Fitting a nanobody to a bacterial addiction module antidote protein

This site on the addiction module antidote protein poses a mixed chemical problem. Its helices display aromatic and small aliphatic side chains beside acidic ones, so a binder must cover greasy surface while leaving the charges with partners or with water. All structures and binding outcomes here are computed, by a model that assesses predicted interfaces, and none is measured.

Target sequence: MSTEFTDYDTSEYLENEQDIIAYLNAIAEYDDPALMQAALGNVAKARGMTQIAKDAGVGRESLYKSLSKDGNPSFQTIAKVIHALGGRLTIQAA

Starting nanobody: EVQLVESGGGLVQPGGSLRLSCAASGFTYVVPGESWVRQAPGKGLEWIGRIRISGSTSYNPSLESLVTISRDNSKNTLYLQMNSLRAEDTATYYCARLSQTESGGGYTFKEYWGQGTTVTVSS

Predicted starting complex, target first:
């Protein structure tokens, strides 16, 4: 058996901007909007959902729901969250 | 089926060096990072260090001068280089990997562990 798991706080792996950006860029390679949406939620949780919601100008509960796999956030919400995390959107050729 | 397999353990003399490997397979989602942990006989778990997806590393300050963590992405393998080994470094060494996964209608994180490889430092 090679598997063992616990509930784990991801903050030690998503601690700084470099790690966060690398994680999100790796997620982007999957070309899966639902996965990217959830990944932004995971990063926001690791950095502090209350502060990210404040910086993005949205309600905390609303942000939490919208960034879940089944949420449906607006493009404006996504852009605000990315800026609050210290990133910006760019477009790369496939 | 996700799998982590450590190797490279064994008997080594004091002052020697050893490189442990952790081969990973079956992971389909992004891995924010990986770590090494050890457990000496009769003792609790001791964190050695971690490497993150960016390549940045953090180490237990008491071990920092003795260990180096690296990763070969082409082989999906994590390494622990240990130098100047002492009897107190005798332990079972585990690799662990934090991976995003799909569960319960959403995406979650789970930490996976290998079975461990035993290092004995003895003259």
């Amino acid at each position: 058996m090679s598997t063992e798991f616990t509930d784990y706080d991801t903050s030690e792996y998503l601690e700084n901007e470099q790690d966060i950006i690398a994680y999100l860029n790796a997620i982007a390679e999957y070309d899966d909007p639902a996965l990217m949406q959830a990944a932004l939620g995971n990063v926001a949780k690791a950095r502090g959902m209350t502060q990210i919601a404040k910086d993005a100008g949205v309600g905390r509960e609303s942000l939490y729901k919208s960034l879940s796999k089944d949420g449906n956030p607006s493009f404006q919400t996504i852009a605000k969250v990315i800026h609050a995390l210290g990133g910006r959107l760019t477009i790369q050729a496939a | 089926e996700v799998q982590l397999v450590e190797s490279g353990g064994g008997l080594v003399q004091p002052g020697g060096s050893l490189r442990l490997s952790c081969a990973a397979s079956g992971f389909t989602y992004v891995v924010p990072g990986e770590s090494w942990v050890r457990q000496a006989p009769g003792k609790g778990l001791e964190w050695i260090g971690r490497i993150r997806i960016s390549g940045s590393t953090s180490y237990n300050p008491s071990l920092e001068s003795l260990v180096t963590i690296s990763r070969d992405n082409s082989k999906n393998t994590l390494y622990l280089q240990m130098n100047s080994l002492r009897a107190e470094d005798t332990a079972t060494y585990y690799c662990a990997r934090l991976s995003q996964t799909e569960s319960g209608g959403g995406y979650t994180f789970k930490e996976y562990w290998g079975q461990g490889t035993t290092v004995t430092v003895s003259s």

Numbering runs sequentially along each chain, without an antibody scheme. At the start, CDR1 lies around target Tyr23, CDR2 faces target Glu12, Glu15 and Asp19, and CDR3 reaches from the target's N-terminal segment to its Leu35 and Asn42. Each round makes a change to the incumbent, the best nanobody so far.

Problem: Does E34M, in CDR1, weaken or strengthen the nanobody's grip?

Solution: Neither; the predicted grip is essentially unchanged, and the starting design stays. Like the glutamate it replaces, the uncharged methionine only grazes target Tyr13. Elsewhere, binder Pro32 gains contact with that tyrosine, while binder Leu98 leaves target Thr10.

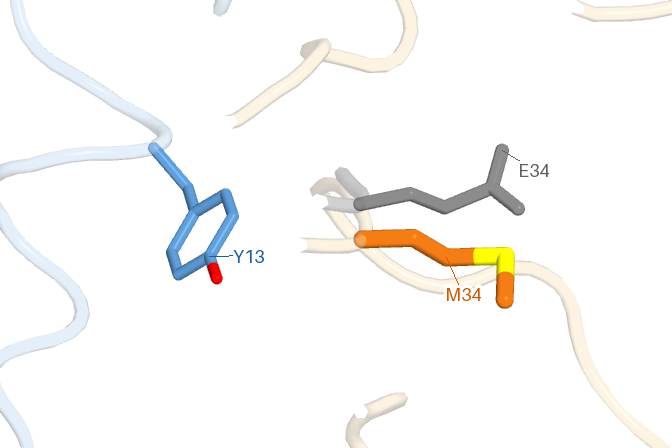
E34M beside target Tyr13, with the old side chain gray, the new one orange and target residues blue. In every panel, a dashed line is a polar contact in that particular model; only those that persist from model to model count as bonds in the text.

Problem: Is P32Y, in CDR1, an improvement or a regression over the incumbent?

Solution: A predicted regression. Binder Pro32 rests against target Tyr23, whereas the tyrosine variant cannot be placed reliably. A large ring may not fit where the compact proline sits.

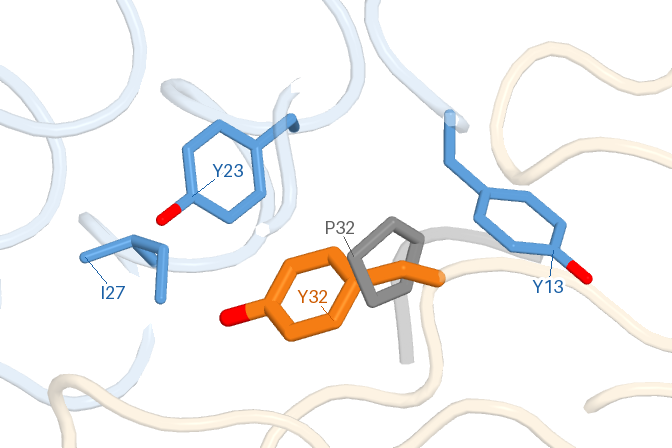
P32Y with target Tyr13, Tyr23 and Ile27.

Problem: What does E34L do to the strength of the complex?

Solution: It weakens the modelled complex. Binder Glu34 scarcely meets target Tyr13, and the branched, nonpolar leucine yields no dependable structure, so contacts cannot explain the loss.

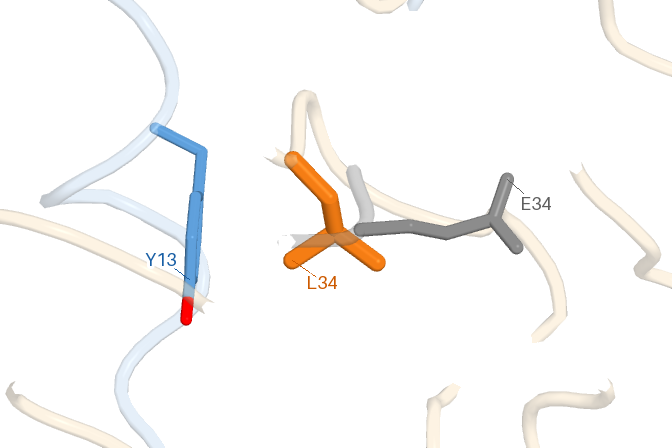
E34L beside target Tyr13.

Problem: Does V30F, in CDR1, improve complementarity with the target?

Solution: No, predicted binding worsens. Binder Val30 nestles among target Tyr23, Ala26, Ile27 and Tyr30. The variant's placement is uncertain, but phenylalanine is plausibly too bulky for this nonpolar hollow.

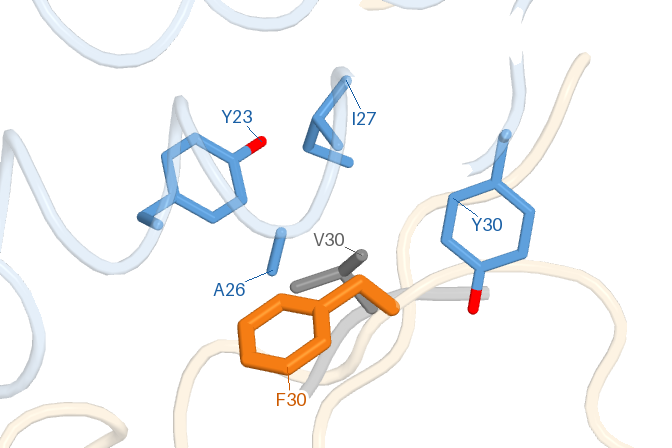
V30F among target Tyr23, Ala26, Ile27 and Tyr30.

Problem: Does G106A, in CDR3, loosen or tighten the grip?

Solution: Neither, by the prediction, so glycine stays. Both residues merely brush target Lys69. Binder Glu102 now meets that lysine and binder Pro32 meets target Tyr13, without evident benefit.

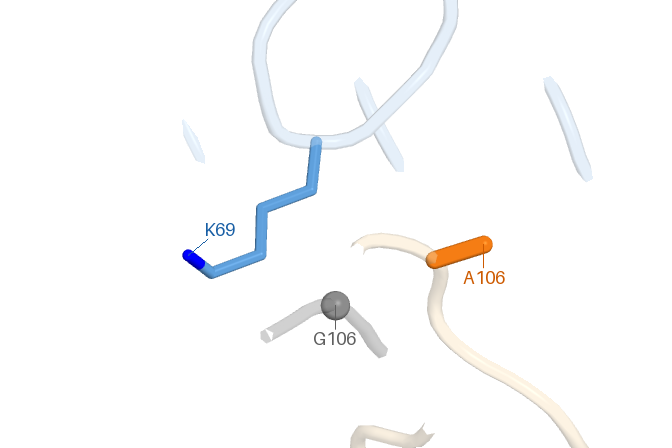
G106A near target Lys69.

Problem: In terms of binding, is S54N, in CDR2, a step forward or back?

Solution: A step back in the model. Binder Ser54 sits against target Gln18 and Asp19 and hydrogen-bonds to the latter. Asparagine gives no trustworthy arrangement; its longer amide may not suit a spacing that fits a hydroxyl.

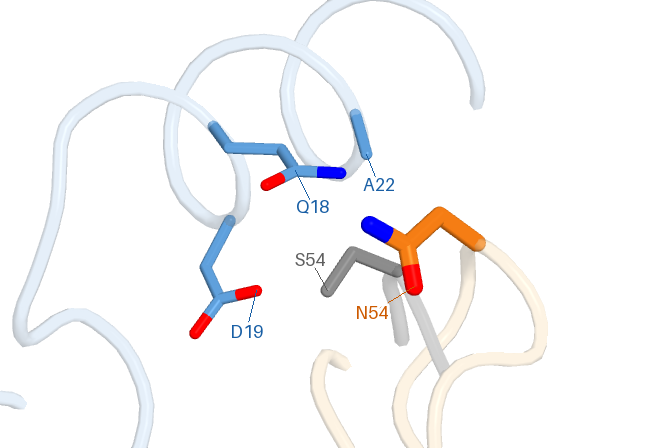
S54N with target Gln18, Asp19 and Ala22.

Problem: How does S56A, also in CDR2, affect the strength of the complex?

Solution: It is expected to weaken it. Binder Ser56 hydrogen-bonds to target Asp19, which an alanine side chain cannot do. That is a likely cost, although the variant's structure is too uncertain to confirm it.

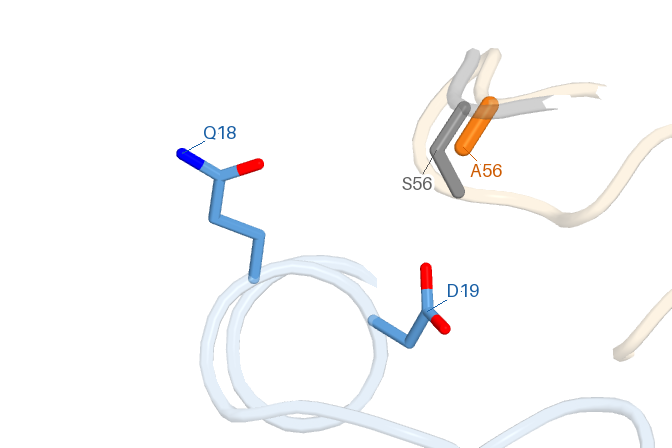
S56A with target Gln18 and Asp19.

Problem: Does Y112A, at the end of CDR3, improve the fit?

Solution: No, computed binding is about the same, and tyrosine is retained. The ring hardly reaches target Thr3 and Glu4, while alanine settles against target Phe5. Losses elsewhere may offset this: binder Val30 and Phe109 leave target Tyr23, and binder Tyr107 leaves target Leu35.

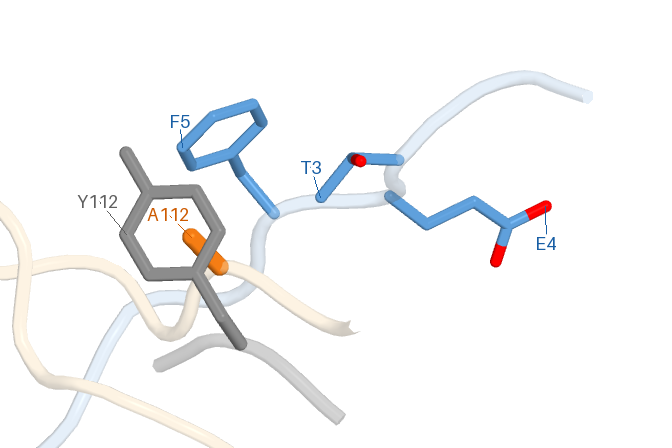
Y112A with target Thr3, Glu4 and Phe5.

Problem: Does G33Y, in CDR1, weaken or strengthen the hold on the target?

Solution: It weakens the predicted hold. Binder Gly33 just skims target Tyr13, and no convincing binding geometry emerges with tyrosine. The loop may need glycine's small size or backbone freedom.

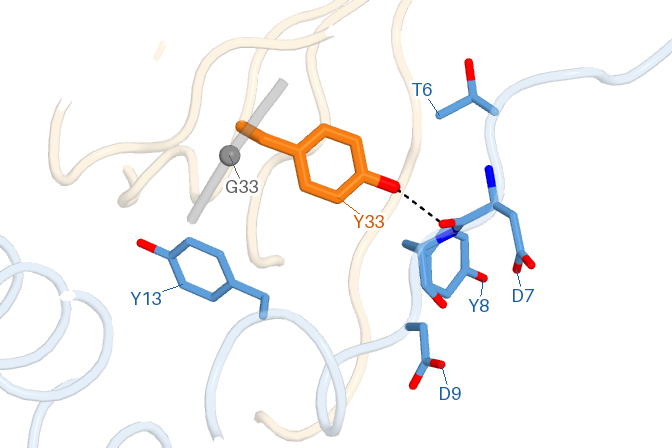
G33Y with target Thr6, Asp7, Tyr8, Asp9 and Tyr13.

Problem: Is S103D, in CDR3, an improvement or a regression?

Solution: A predicted improvement, and this variant becomes the incumbent. Neither serine nor aspartate makes lasting contact with the target, though binder Glu111 gains packing against target Phe5. The new negative charge may act indirectly, perhaps through the shape of the loop.

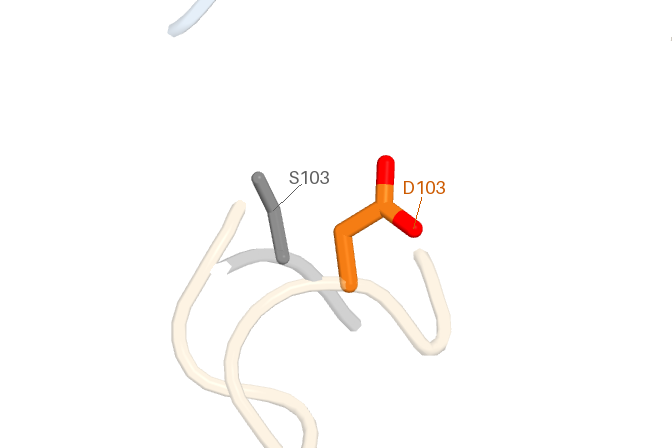
S103D, with no target residue near enough to draw.

Problem: What does P32V do to the strength of the complex?

Solution: Nothing notable in the model, so proline stays. Valine keeps the contact with target Tyr23 and adds target Tyr13, while binder Arg52 gains packing against target Glu15. Taken with P32Y, this suggests that the position tolerates compact side chains.

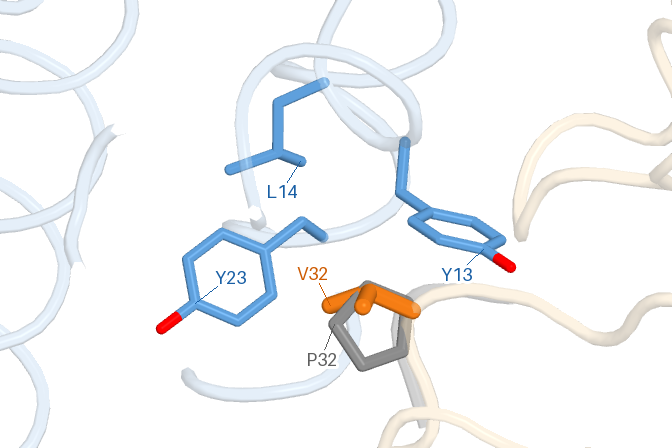
P32V with target Tyr13, Leu14 and Tyr23.

Problem: Does G106E improve complementarity at the interface?

Solution: No, computed binding worsens. In the current incumbent, the backbone of binder Gly106 hydrogen-bonds to target Asn42. Glutamate loses that bond and only grazes target Lys69, forming no salt bridge. Since alanine is tolerated in the starting design, length or charge may be the difficulty.

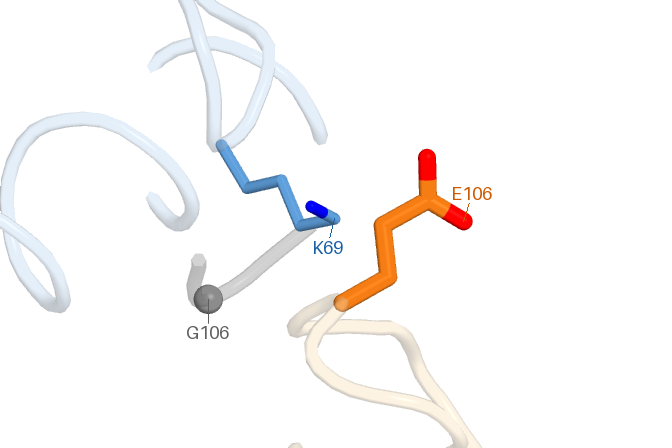
G106E near target Lys69, with the old binder superimposed on the new pose.

Problem: Does F109M, in CDR3, weaken or strengthen the grip?

Solution: It strengthens the predicted grip and joins S103D in the incumbent. Phenylalanine lies against target Thr10, Tyr23 and Asn42; methionine keeps Tyr23 and Asn42. Binder Gln100 now reaches target Leu35, and binder Tyr107 trades target Lys69 for a hydrogen bond to target Asp32 and contact with target Ala34. A flexible chain in place of a rigid ring may let CDR3 settle better.

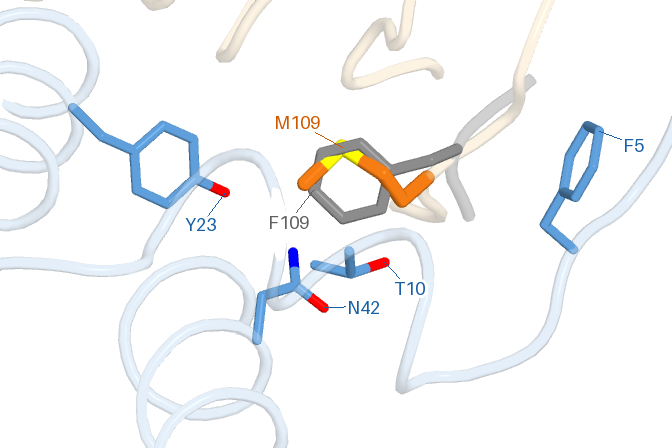
F109M with target Phe5, Thr10, Tyr23 and Asn42.

Problem: Made on this incumbent, is E34M an improvement or a regression?

Solution: A large predicted regression. Either residue still makes only glancing contact with target Tyr13, but binder Gln100 loses target Leu35 and binder Tyr107 loses its bond to target Asp32. Both contacts arrive with F109M, which may explain why a once neutral change is now costly.

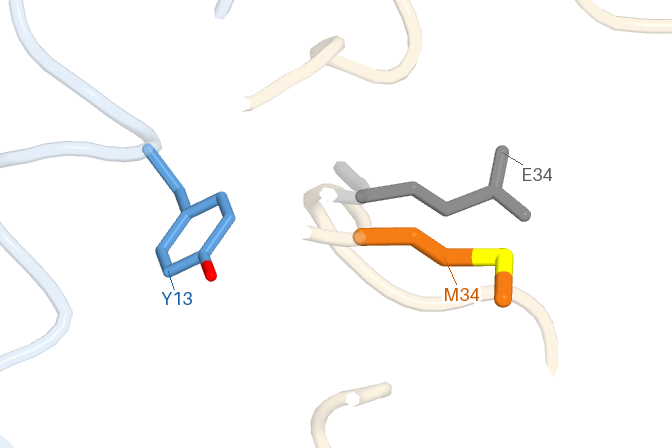
E34M and the nearby target Tyr13.

Problem: What does G104W, in CDR3, do to the complex?

Solution: It weakens computed binding. Glycine lightly touches target Lys69, while tryptophan finds no stable partner. Binder Gln100 parts from target Leu35, and binder Tyr107 from target Asp32 and Ala34. The bulky ring seems to disturb the loop for no return.

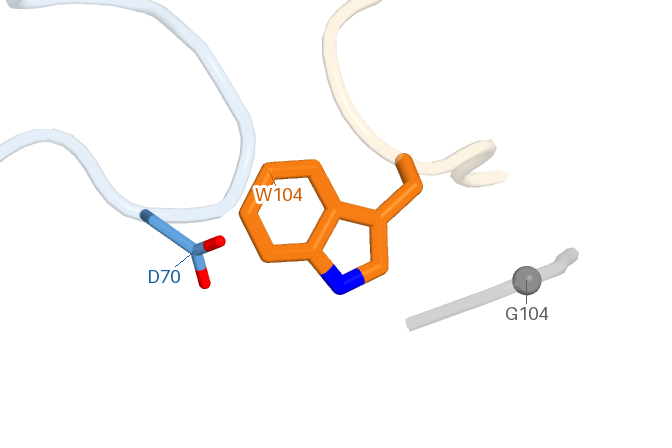
G104W near target Asp70, with the old binder superimposed on the new pose.

Problem: Does Q100L, in CDR3, improve the fit to the target?

Solution: Yes, predicted binding improves, and the change is carried forward. Glutamine hydrogen-bonds to target Tyr23 and Asn42 and touches target Leu35. Leucine gives up those bonds and covers target Leu35, Ala38 and Ala39. Burying this nonpolar patch probably pays more than polar bonds that water could also supply.

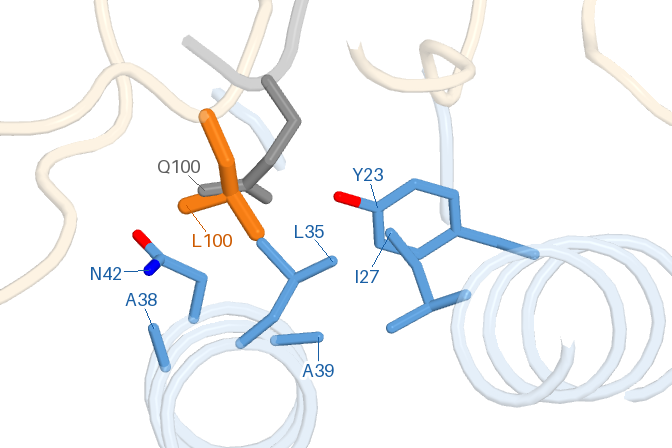
Q100L with target Tyr23, Leu35, Ala38, Ala39 and Asn42.

Problem: With binder Leu100 in place, does M109F loosen or tighten the grip?

Solution: It loosens the modelled grip, so methionine stays. Methionine here touches target Asn42, whereas phenylalanine also reaches target Leu14, Tyr23 and Val43, and binder Leu100 and Tyr107 gain contacts with target Asn42. However, binder Leu100 leaves target Leu35 and Ala38, and binder Arg50 loses its salt bridge to target Glu12. The ring apparently gains its packing at the expense of more useful interactions.

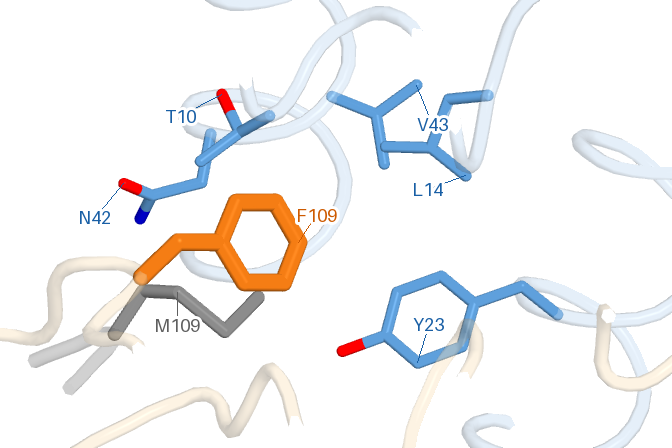
M109F with target Thr10, Leu14, Tyr23, Asn42 and Val43.

Problem: Is S56R an improvement or a regression over the incumbent?

Solution: A large regression in predicted binding. Binder Ser56 by now only brushes target Asp19, and arginine forms salt bridges with target Glu15 and Asp19. Yet binder Leu98 loses its packing with target Thr10, as does binder Tyr107 with target Asp32. Binder Arg52 already serves those acids, so another long cation may crowd the patch and shift the nanobody, though the contacts do not fully explain so large a loss.

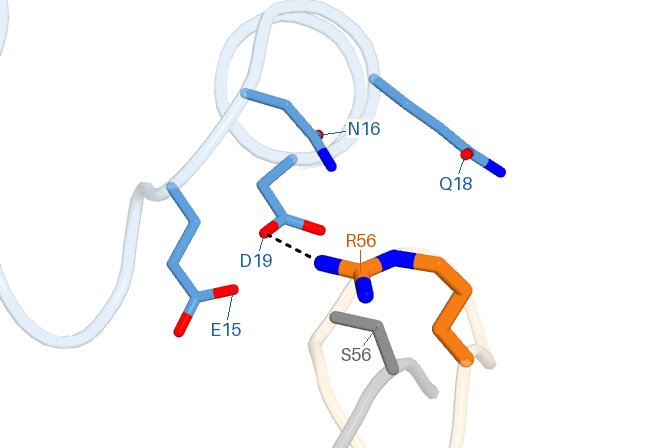
S56R with target Glu15, Asn16, Gln18 and Asp19.

The best design overall is S103D/F109M/Q100L. It is predicted to bind far better than the start, with moderate confidence in its modelled interface.

Final nanobody: EVQLVESGGGLVQPGGSLRLSCAASGFTYVVPGESWVRQAPGKGLEWIGRIRISGSTSYNPSLESLVTISRDNSKNTLYLQMNSLRAEDTATYYCARLSLTEDGGGYTMKEYWGQGTTVTVSS

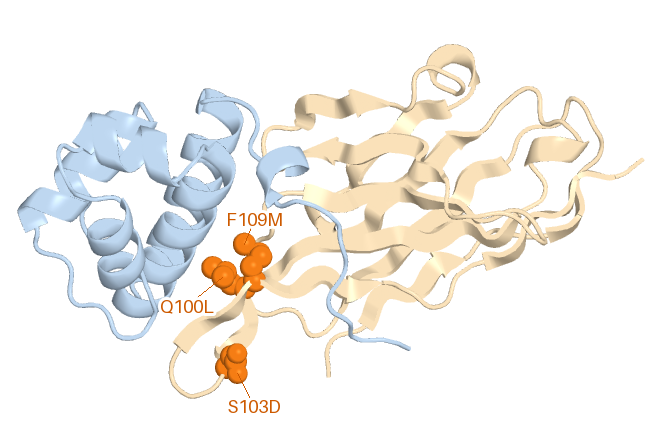
The final complex, with the target pale blue, the binder pale orange and the S103D/F109M/Q100L side chains as orange spheres.

The predictions favor aliphatic side chains at key CDR3 positions: Leu100 over target Leu35, Ala38 and Ala39, and flexible Met109 beside target Asn42. Binder Tyr107 adds a ring against the same nonpolar patch and a hydrogen bond to target Asp32, while binder Leu98 covers target Thr10 and Tyr13. Aspartate is favored over serine at binder position 103, despite having no steady partner.

In CDR1, the predictions favor compact residues, with Val30 against target Ala26, Ile27 and Tyr30, and proline or valine at position 32 against target Tyr23. In CDR2, Arg50 and Arg52 pair with the target's acids, and small hydroxyl side chains fare best among those tried at positions 54 and 56.

The model disfavors large aromatics at binder positions 30, 32, 33, 104 and 109, glutamate at 106 and arginine at 56, and it gives no reason to make binder Glu34 nonpolar. Extra contacts at a changed residue are not enough, since the favored designs also keep the rest of the interface well seated.